Building a minibinder against a spider protein

An aspartate stood out on the target surface, where a lysine, a phenylalanine and a histidine of the starting binder converged. The target was an endonuclease/exonuclease/phosphatase domain-containing protein from Araneus ventricosus, and the binder was a 72-residue miniprotein. Every statement about binding here was inferred from predicted structures, and nothing was measured.

Target sequence: MFLKAAKQHQPDLFLVQEPHVKKGKIAGIPKCWKSWLSKSGKAGIIALPACSTPVVLSAKENTMAIKITKNSKAFTIISSYSSPYANFREILDELTDLTTNINGEEYLIGGDFNAHSQRWGYRDEDSRGKQLQEFNAEKHILLLNSSDSPPTFEHNNRQGWPDLTMVSSHS

Starting binder sequence: MIKFLISLNPDSIRIIHLTKNGSLSYDLYHEEIDGKKYLVIKPSSPGLSSEIIYAHEKEDGSLEVKREKLKQ

This is the structural model for those sequences.
């Protein structure tokens, strides 16, 4: 799975949510790859060997962040996961803490938020979707997903768009 | 499952968001247009929401966002 995607796309990083975890580590990746998990193990980041040396920024309960430097510019890469049964405010508090402390650096969030909005494919909007949109507006975060994005989840003929790509608009 | 792949190029970042039946791909880079510096987000895979996003932070801290529809 990871090896096939690495061969096909040749990425520097993977962002994962709810990965298979054995003995505190993401299962199914080569030992020479680096990986980090949030404290719950529900959000993770994997760096392939060719990735420049990443620095761990923070491991929160459900959010994992690393910092990378490319061409003398710093980027913060964030993986986040919010269970549909969890208090969504906890995830937003984790993201607030991370984004407030970055001081003008660019960041990218790949997250599974289990939030509904017409803005990214659902027919309705729930409280989590409303809170996320308000958070993004306050922080000047751009959502890359669109209302016609294909679903990222399918089970028993139900489709979903829980996975969102968000980037800082700060230049 | 693998959900997001990131490639760090010299002047851009490519984000690949894996979907059930394929992938969505975006290129992020900076461009100067008429003396203003924009963050540009351009879809790099065909067939989906074909908007280029240009974002510029004004002096008062407000965000100017322009969206340009690409022809399919």
């Amino acid at each position: 799975m990871f090896l096939k995607a690495a061969k096909q796309h040749q990425p520097d990083l993977f962002l994962v949510q709810e990965p298979h975890v054995k003995k505190g580590k993401i299962a199914g990746i080569p030992k020479c790859w680096k990986s980090w998990l949030s404290k719950s193990g529900k959000a993770g980041i994997i760096a392939l060997p060719a990735c420049s040396t990443p620095v761990v920024l923070s491991a929160k309960e459900n959010t994992m962040a690393i910092k990378i430097t490319k061409n003398s510019k710093a980027f913060t890469i964030i993986s986040s996961y919010s269970s549909p049964y969890a208090n969504f405010r906890e995830i937003l508090d984790e993201l607030t803490d991370l984004t407030t402390n970055i001081n003008g650096e660019e960041y990218l969030i790949g997250g599974d938020f289990n939030a509904h909005s017409q803005r990214w494919g659902y027919r309705d909007e729930d409280s989590r979707g409303k809170q996320l949109q308000e958070f993004n507006a306050e922080k000047h975060i751009l959502l890359l997903n669109s209302s016609d994005s294909p679903p990222t989840f399918e089970h028993n003929n139900r489709q979903g768009w829980p996975d969102l790509t968000m980037v800082s608009s700060h230049s | 499952m693998i959900k997001f792949l990131i490639s760090l190029n010299p002047d851009s970042i490519r984000i690949i968001h894996l979907t059930k039946n394929g992938s969505l791909s975006y290129d992020l880079y900076h461009e100067e247009i008429d003396g203003k510096k924009y963050l540009v987000i351009k879809p790099s895979s065909p067939g989906l929401s074909s908007e280029i996003i240009y974002a510029h932070e004004k002096e008062d801290g407000s965000l100017e966002v322009k969206r340009e529809k690409l022809k399919q």

That aspartate was Asp163, and it formed a salt bridge with the binder's Lys3. The binder's first strand paired backbone to backbone with the target's Asp12, Leu13 and Leu15, while later strands covered the target's Leu142, Leu144 and Ser169. Each mutant was compared with the parent sequence, meaning the best design up to that point.

The first mutant combined L24T and H30R, and its predicted binding was on par with the parent's. Both leucine and threonine at binder position 24 rested on the target's Pro150. Arg30 turned a hydrogen bond with the target's Glu106 into a salt bridge, but also approached its Lys73, so repulsion may have offset attraction. The parent sequence was kept.

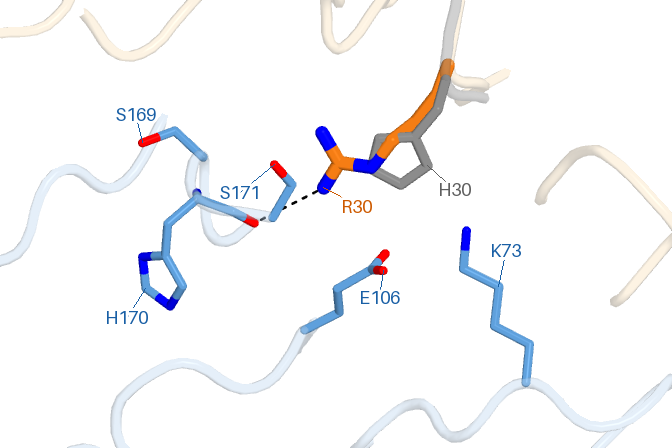
H30R near the target's Lys73, Glu106 and His170, with the old side chain gray, the new one orange and target residues blue. Only one of the repeated predictions is pictured each time, with dashes for its possible hydrogen bonds; a bond that most other predictions lack is treated as absent in the text.

For K37A with L63R, the predicted outcome was essentially no change in affinity. Alanine removed a positive charge from beside the target's Lys73. Arg63, on the binder's sixth strand, kept leucine's contact with the target's Ser169, added a hydrogen bond to it and reached His140. These apparent gains did not displace the parent.

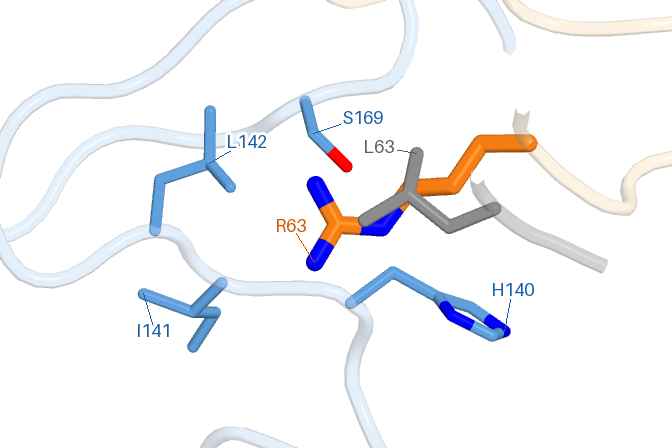
L63R beside the target's His140, Leu142 and Ser169.

With K3N, L8W and A55K, the modelled grip on the target loosened. Asn3 replaced salt bridges to the target's Asp112 and Asp163 with a hydrogen bond to Asp163. Trp8 reached the target's Phe75 and Ile77 but lost a backbone hydrogen bond to Lys70, while Lys55 settled against the target's Ser169. Lost charge pairing or tryptophan's bulk could have been responsible.

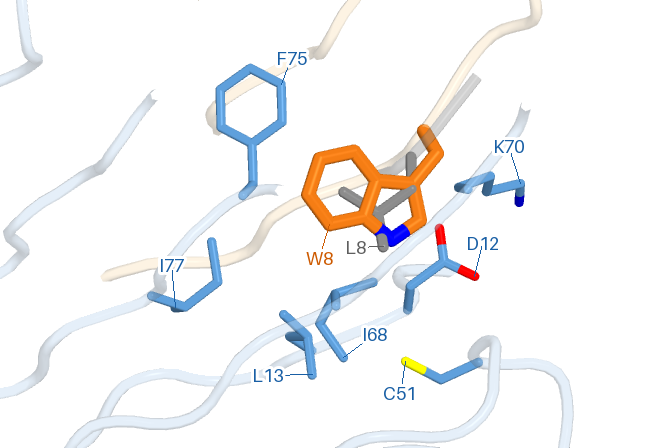
L8W among the target's Leu13, Ile68, Phe75 and Ile77.

Placing A55Y and E57N in the parent sequence left predicted binding about where it was. On the binder's fifth strand, Tyr55 leaned on the target's Leu142, which alanine had only grazed. Asn57 traded a hydrogen bond with the target's His170 for one with the Ser169 backbone. Neither replacement was retained.

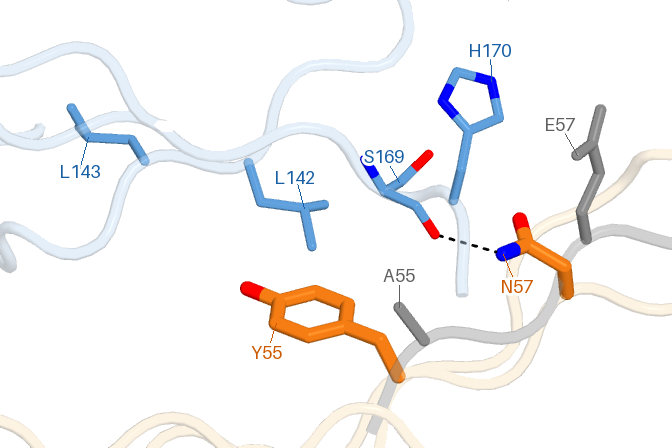
A55Y and E57N near the target's Leu142, Ser169 and His170.

In the P10M, I13L and L63A mutant, the binder's computed hold was weaker, and its pose shifted. Met10 lost the backbone hydrogen bond that the loop proline had made to the target's Asn71. Leu13 and Ala63 in the binder still touched the target's Phe75 and Ser169, respectively. Removing a rigid proline may have loosened the loop, although its effect was not isolated.

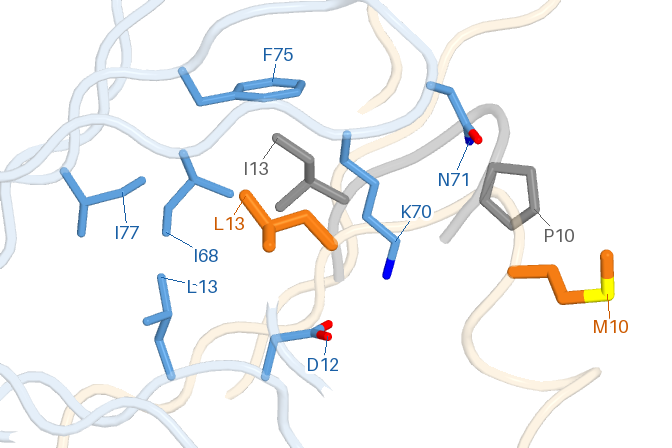
P10M and I13L near the target's Asp12, Asn71 and Phe75.

The next mutant carried F4H and L8F, both in the first strand, and its predicted binding was stronger than the parent's. His4 kept the backbone pairing with the target's Leu15 and added a hydrogen bond to Thr165, something a phenylalanine ring cannot do. Phe8 extended leucine's contacts to the target's Leu13, Phe75 and Ile77 and, unlike tryptophan, preserved the bond to Lys70. Either the new polar partner or the fuller hydrophobic packing could have helped. This mutant became the parent sequence.

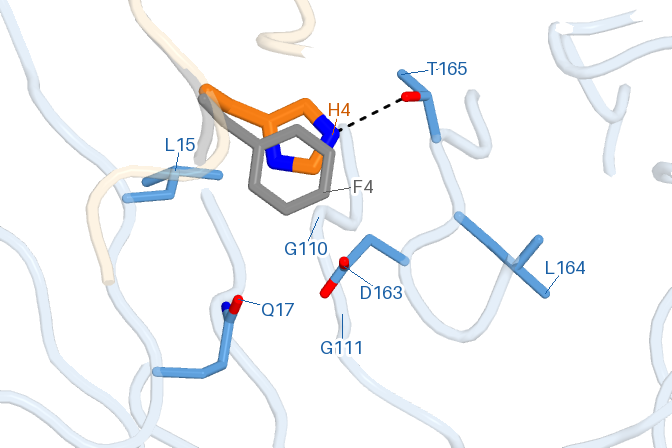
F4H beside the target's Leu15, Gly110 and Thr165.

K3I with N21Y brought a predicted loss of affinity. Lys3 had paired with the backbone of the target's Leu15 and formed a salt bridge with Asp163. Isoleucine gave up both and lay against the target's Met1, Phe2, Phe14 and Val16. Tyr21, at a previously idle loop position, hydrogen bonded to the target's Glu154, apparently without making up for the rearranged first strand.

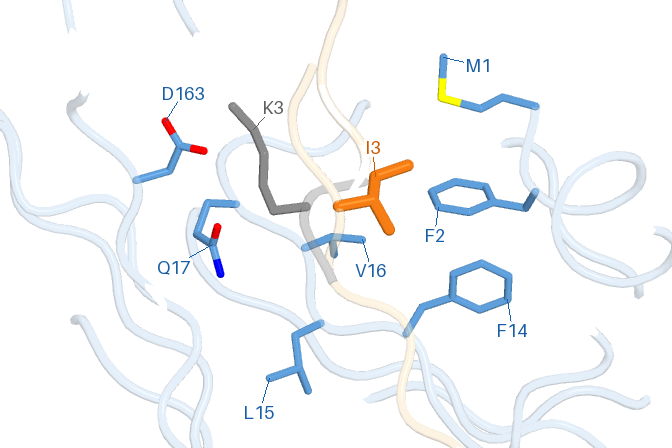
K3I among the target's Phe2, Phe14, Leu15 and Asp163.

When K3I and N21Y were joined by L18E, the modelled grip loosened greatly relative to the parent. Ile3 and Tyr21 behaved much as before, so the further decline pointed to L18E. Leucine on the second strand had only brushed the target's Thr152, whereas glutamate hydrogen bonded to its His9. The contacts did not explain the size of the loss.

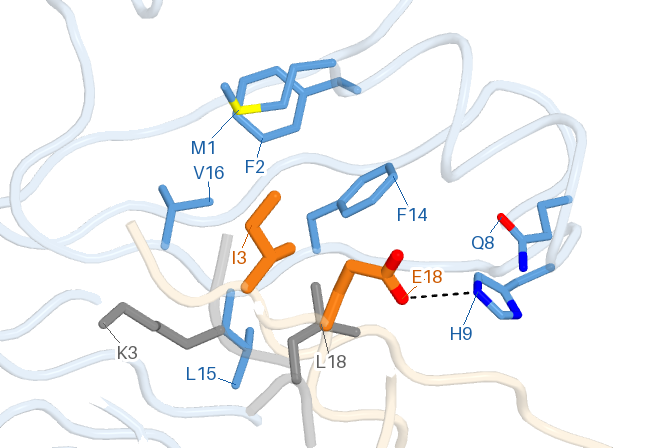
K3I and L18E near the target's Phe2, His9 and Phe14.

Introducing S45G and E57D hardly moved predicted binding. Binder loop position 45 had no lasting contact before or after, and both acids at position 57 merely skimmed the target around His170. With little at stake in either place, the parent stayed.

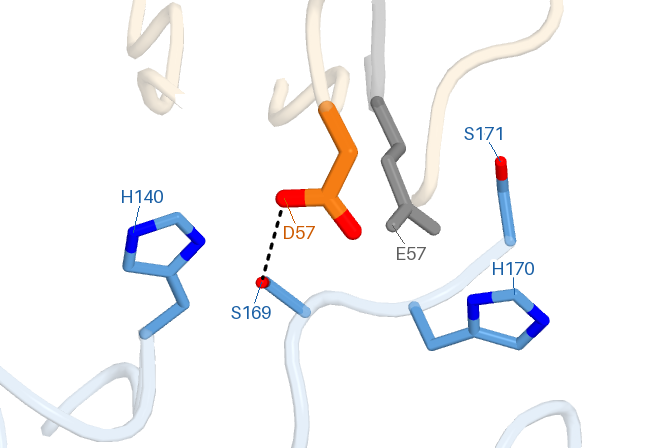
E57D near the target's His140, Ser169 and His170.

With I13V and I15R, the computed hold was far weaker, and no reliable pose emerged. These second-strand isoleucines had rested on the target's Phe75 (binder position 13) and its Leu108 and Thr165 (position 15). Forcing a long, charged arginine against that largely nonpolar surface seemed the likelier cause, though valine's shorter reach may have contributed.

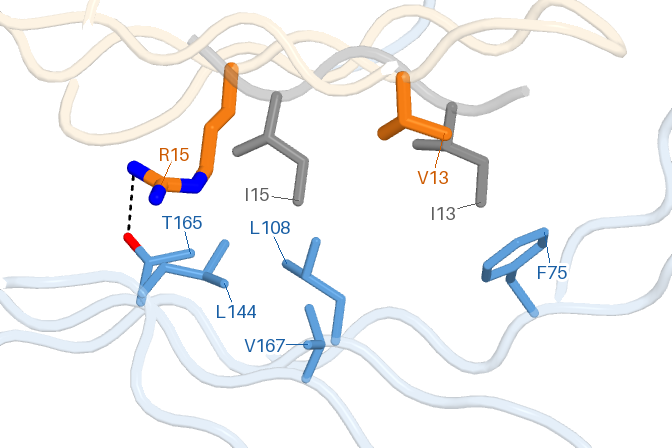
I13V and I15R with the target's Phe75, Leu108 and Thr165.

The S62N and L63N mutant was predicted to bind far more weakly than the parent, and in a different pose. Leu63 had lain against the target's His140 and Ser169. Asparagine left His140 and hydrogen bonded to the Ser169 backbone, while binder position 62 remained marginal. Since arginine had been tolerated at 63, side-chain reach may have mattered more than an absence of polarity.

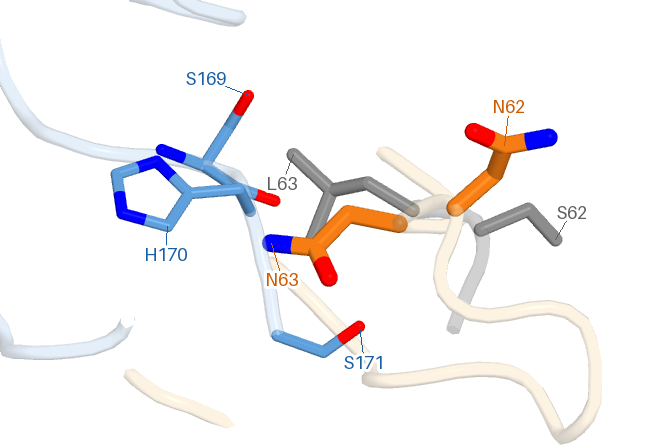
S62N and L63N near the target's Ser169, His170 and Ser171, with the old binder laid onto the new pose.

For I2S, K20D and S49N, the prediction was a gain of affinity. Ser2 left isoleucine's place on the target's Phe2 and Phe14 to hydrogen bond with Asp163, while the binder's Lys3 moved onto Phe2. At loop position 20, backbone pairing passed from the target's Pro151 to Thr152, and aspartate also touched Phe153 and bonded to the Glu154 backbone. The binder's Asn21 gained hydrogen bonds nearby, and Asn49 made no lasting contact. Better polar matching plausibly helped, though no replacement could be credited alone. All three entered the parent sequence.

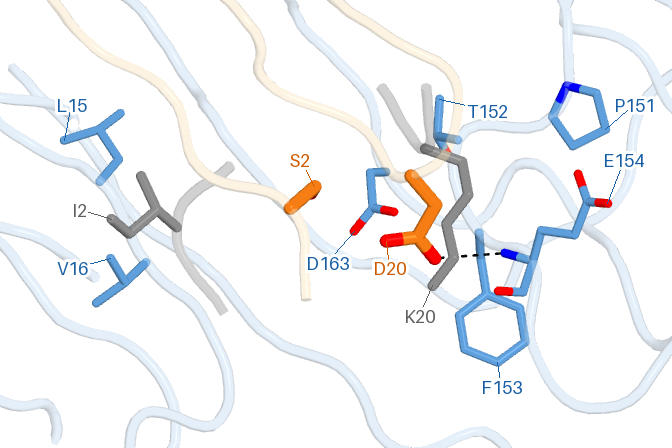
I2S and K20D near the target's Thr152, Phe153, Glu154 and Asp163.

With H17Q and D20K, the modelled grip neither tightened nor loosened appreciably, although the pose shifted. Gln17 kept the second-strand histidine's hydrogen bond to the target's Thr165 and added bonds to the Gly111 and Leu164 backbones. Lys20 lost contact with the target's Glu154 but still paired with Thr152, and the binder's His4 lost its backbone pairing. Gains and losses seemed to balance, and the parent was kept.

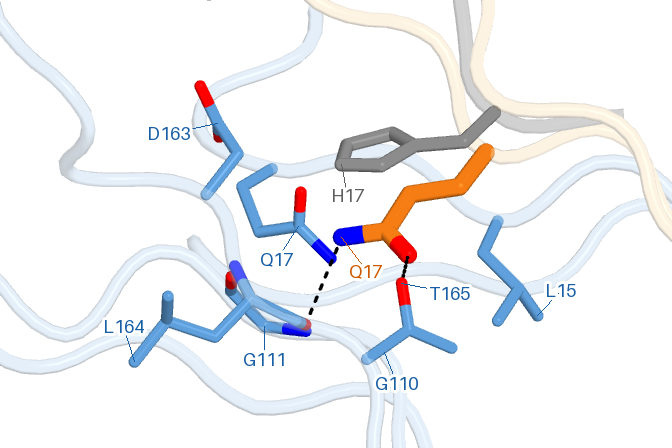
H17Q near the target's Gly111, Leu164 and Thr165, with the old binder laid onto the new pose.

Placed in the parent sequence, F8L, K37E and L63E shifted predicted binding sharply for the worse and changed the pose. Leu8 kept none of phenylalanine's contacts around the target's Ile68, Phe75 and Ile77, and Glu63 lost the target's His140 and Ser169. Glu37 did gain a salt bridge with the target's Lys73. Leucine at position 8 had sat well in the starting design, so the new acids probably shared responsibility.

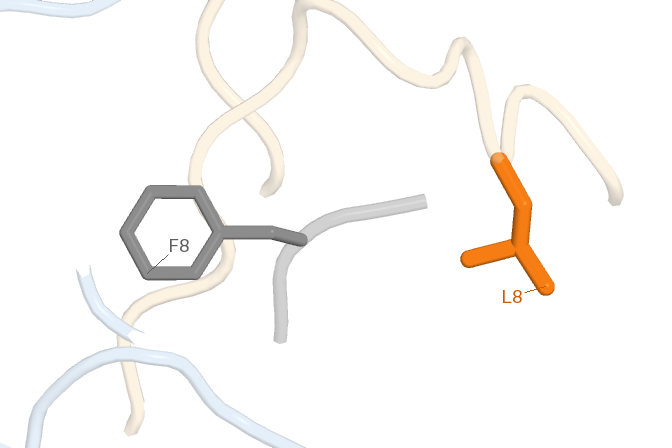
F8L, with the old binder laid onto the new pose and no target residue close enough to draw.

In the D20K and S23P mutant, the computed hold was about unchanged, again with a shifted pose. Lys20 once more paired with the target's Thr152 and let go of Glu154. Pro23, on the third strand, touched the target's His9 where serine had made no steady contact. The parent stayed, and this second tie suggested that position 20 did not require a negative charge.

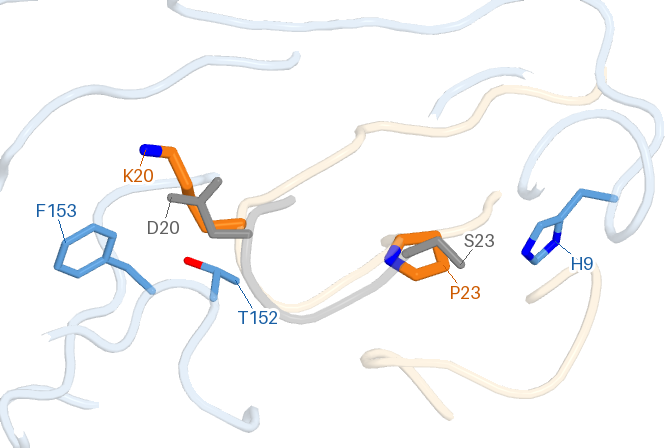
D20K and S23P near the target's His9, Thr152 and Phe153.

A mutant with K3I and S7K had predicted binding comparable to the parent's. Ile3 touched the target's Met1 instead of Phe2, and Lys7 hydrogen bonded to the backbone of the target's Gln10, which serine had only skirted. In this parent Lys3 had no salt bridge or backbone pairing to lose, which may explain why isoleucine was now tolerated. Neither replacement was adopted.

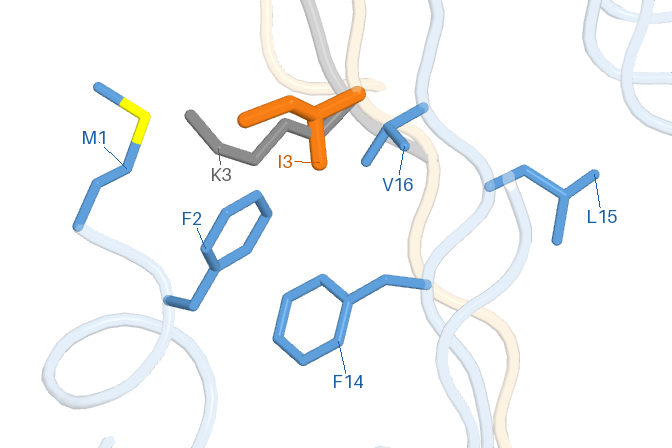
K3I beside the target's Met1, Phe2 and Phe14.

The best design overall therefore carried I2S, F4H, L8F, K20D and S49N. Its modelled interface was confident, and its predicted binding was far better than that of the starting design.

Final binder sequence: MSKHLISFNPDSIRIIHLTDNGSLSYDLYHEEIDGKKYLVIKPSSPGLNSEIIYAHEKEDGSLEVKREKLKQ

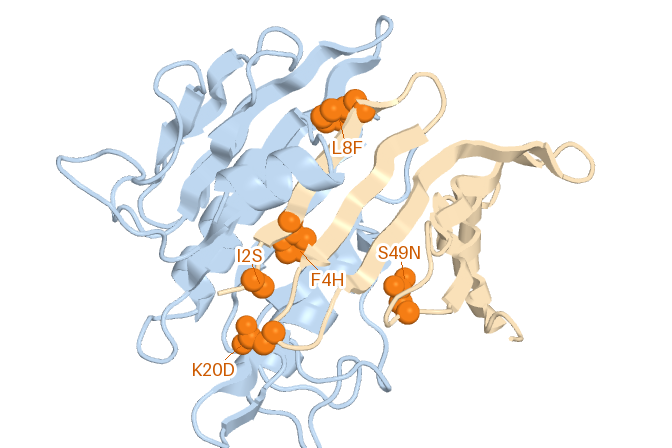
The final complex, with the target pale blue, the binder pale orange and side chains that differ from the start as orange spheres.

Against this target, the predictions favored a first strand paired with the target's Asp12, Leu13 and Leu15, supported by hydrophobic side chains. These included phenylalanine at binder position 8 against the target's Ile68, Phe75 and Ile77, and isoleucines at 13 and 15 against its Phe75 and Leu108. The target's Asp163 and Thr165 suited hydrogen-bonding partners, supplied by the binder's Ser2, His4 and His17. The binder loop at 20 and 21 lay along the target's Pro151 to Glu154, with either charge tolerated at 20, and position 63 suited a side chain able to reach the target's His140 and Ser169.

The predictions argued against glutamate at binder position 18 and, less cleanly because other replacements accompanied them, against arginine at 15, small or acidic residues at 63, and stripping Asp163 of a salt bridge. Extra contacts at peripheral positions such as 30, 55 and 57 brought no predicted benefit.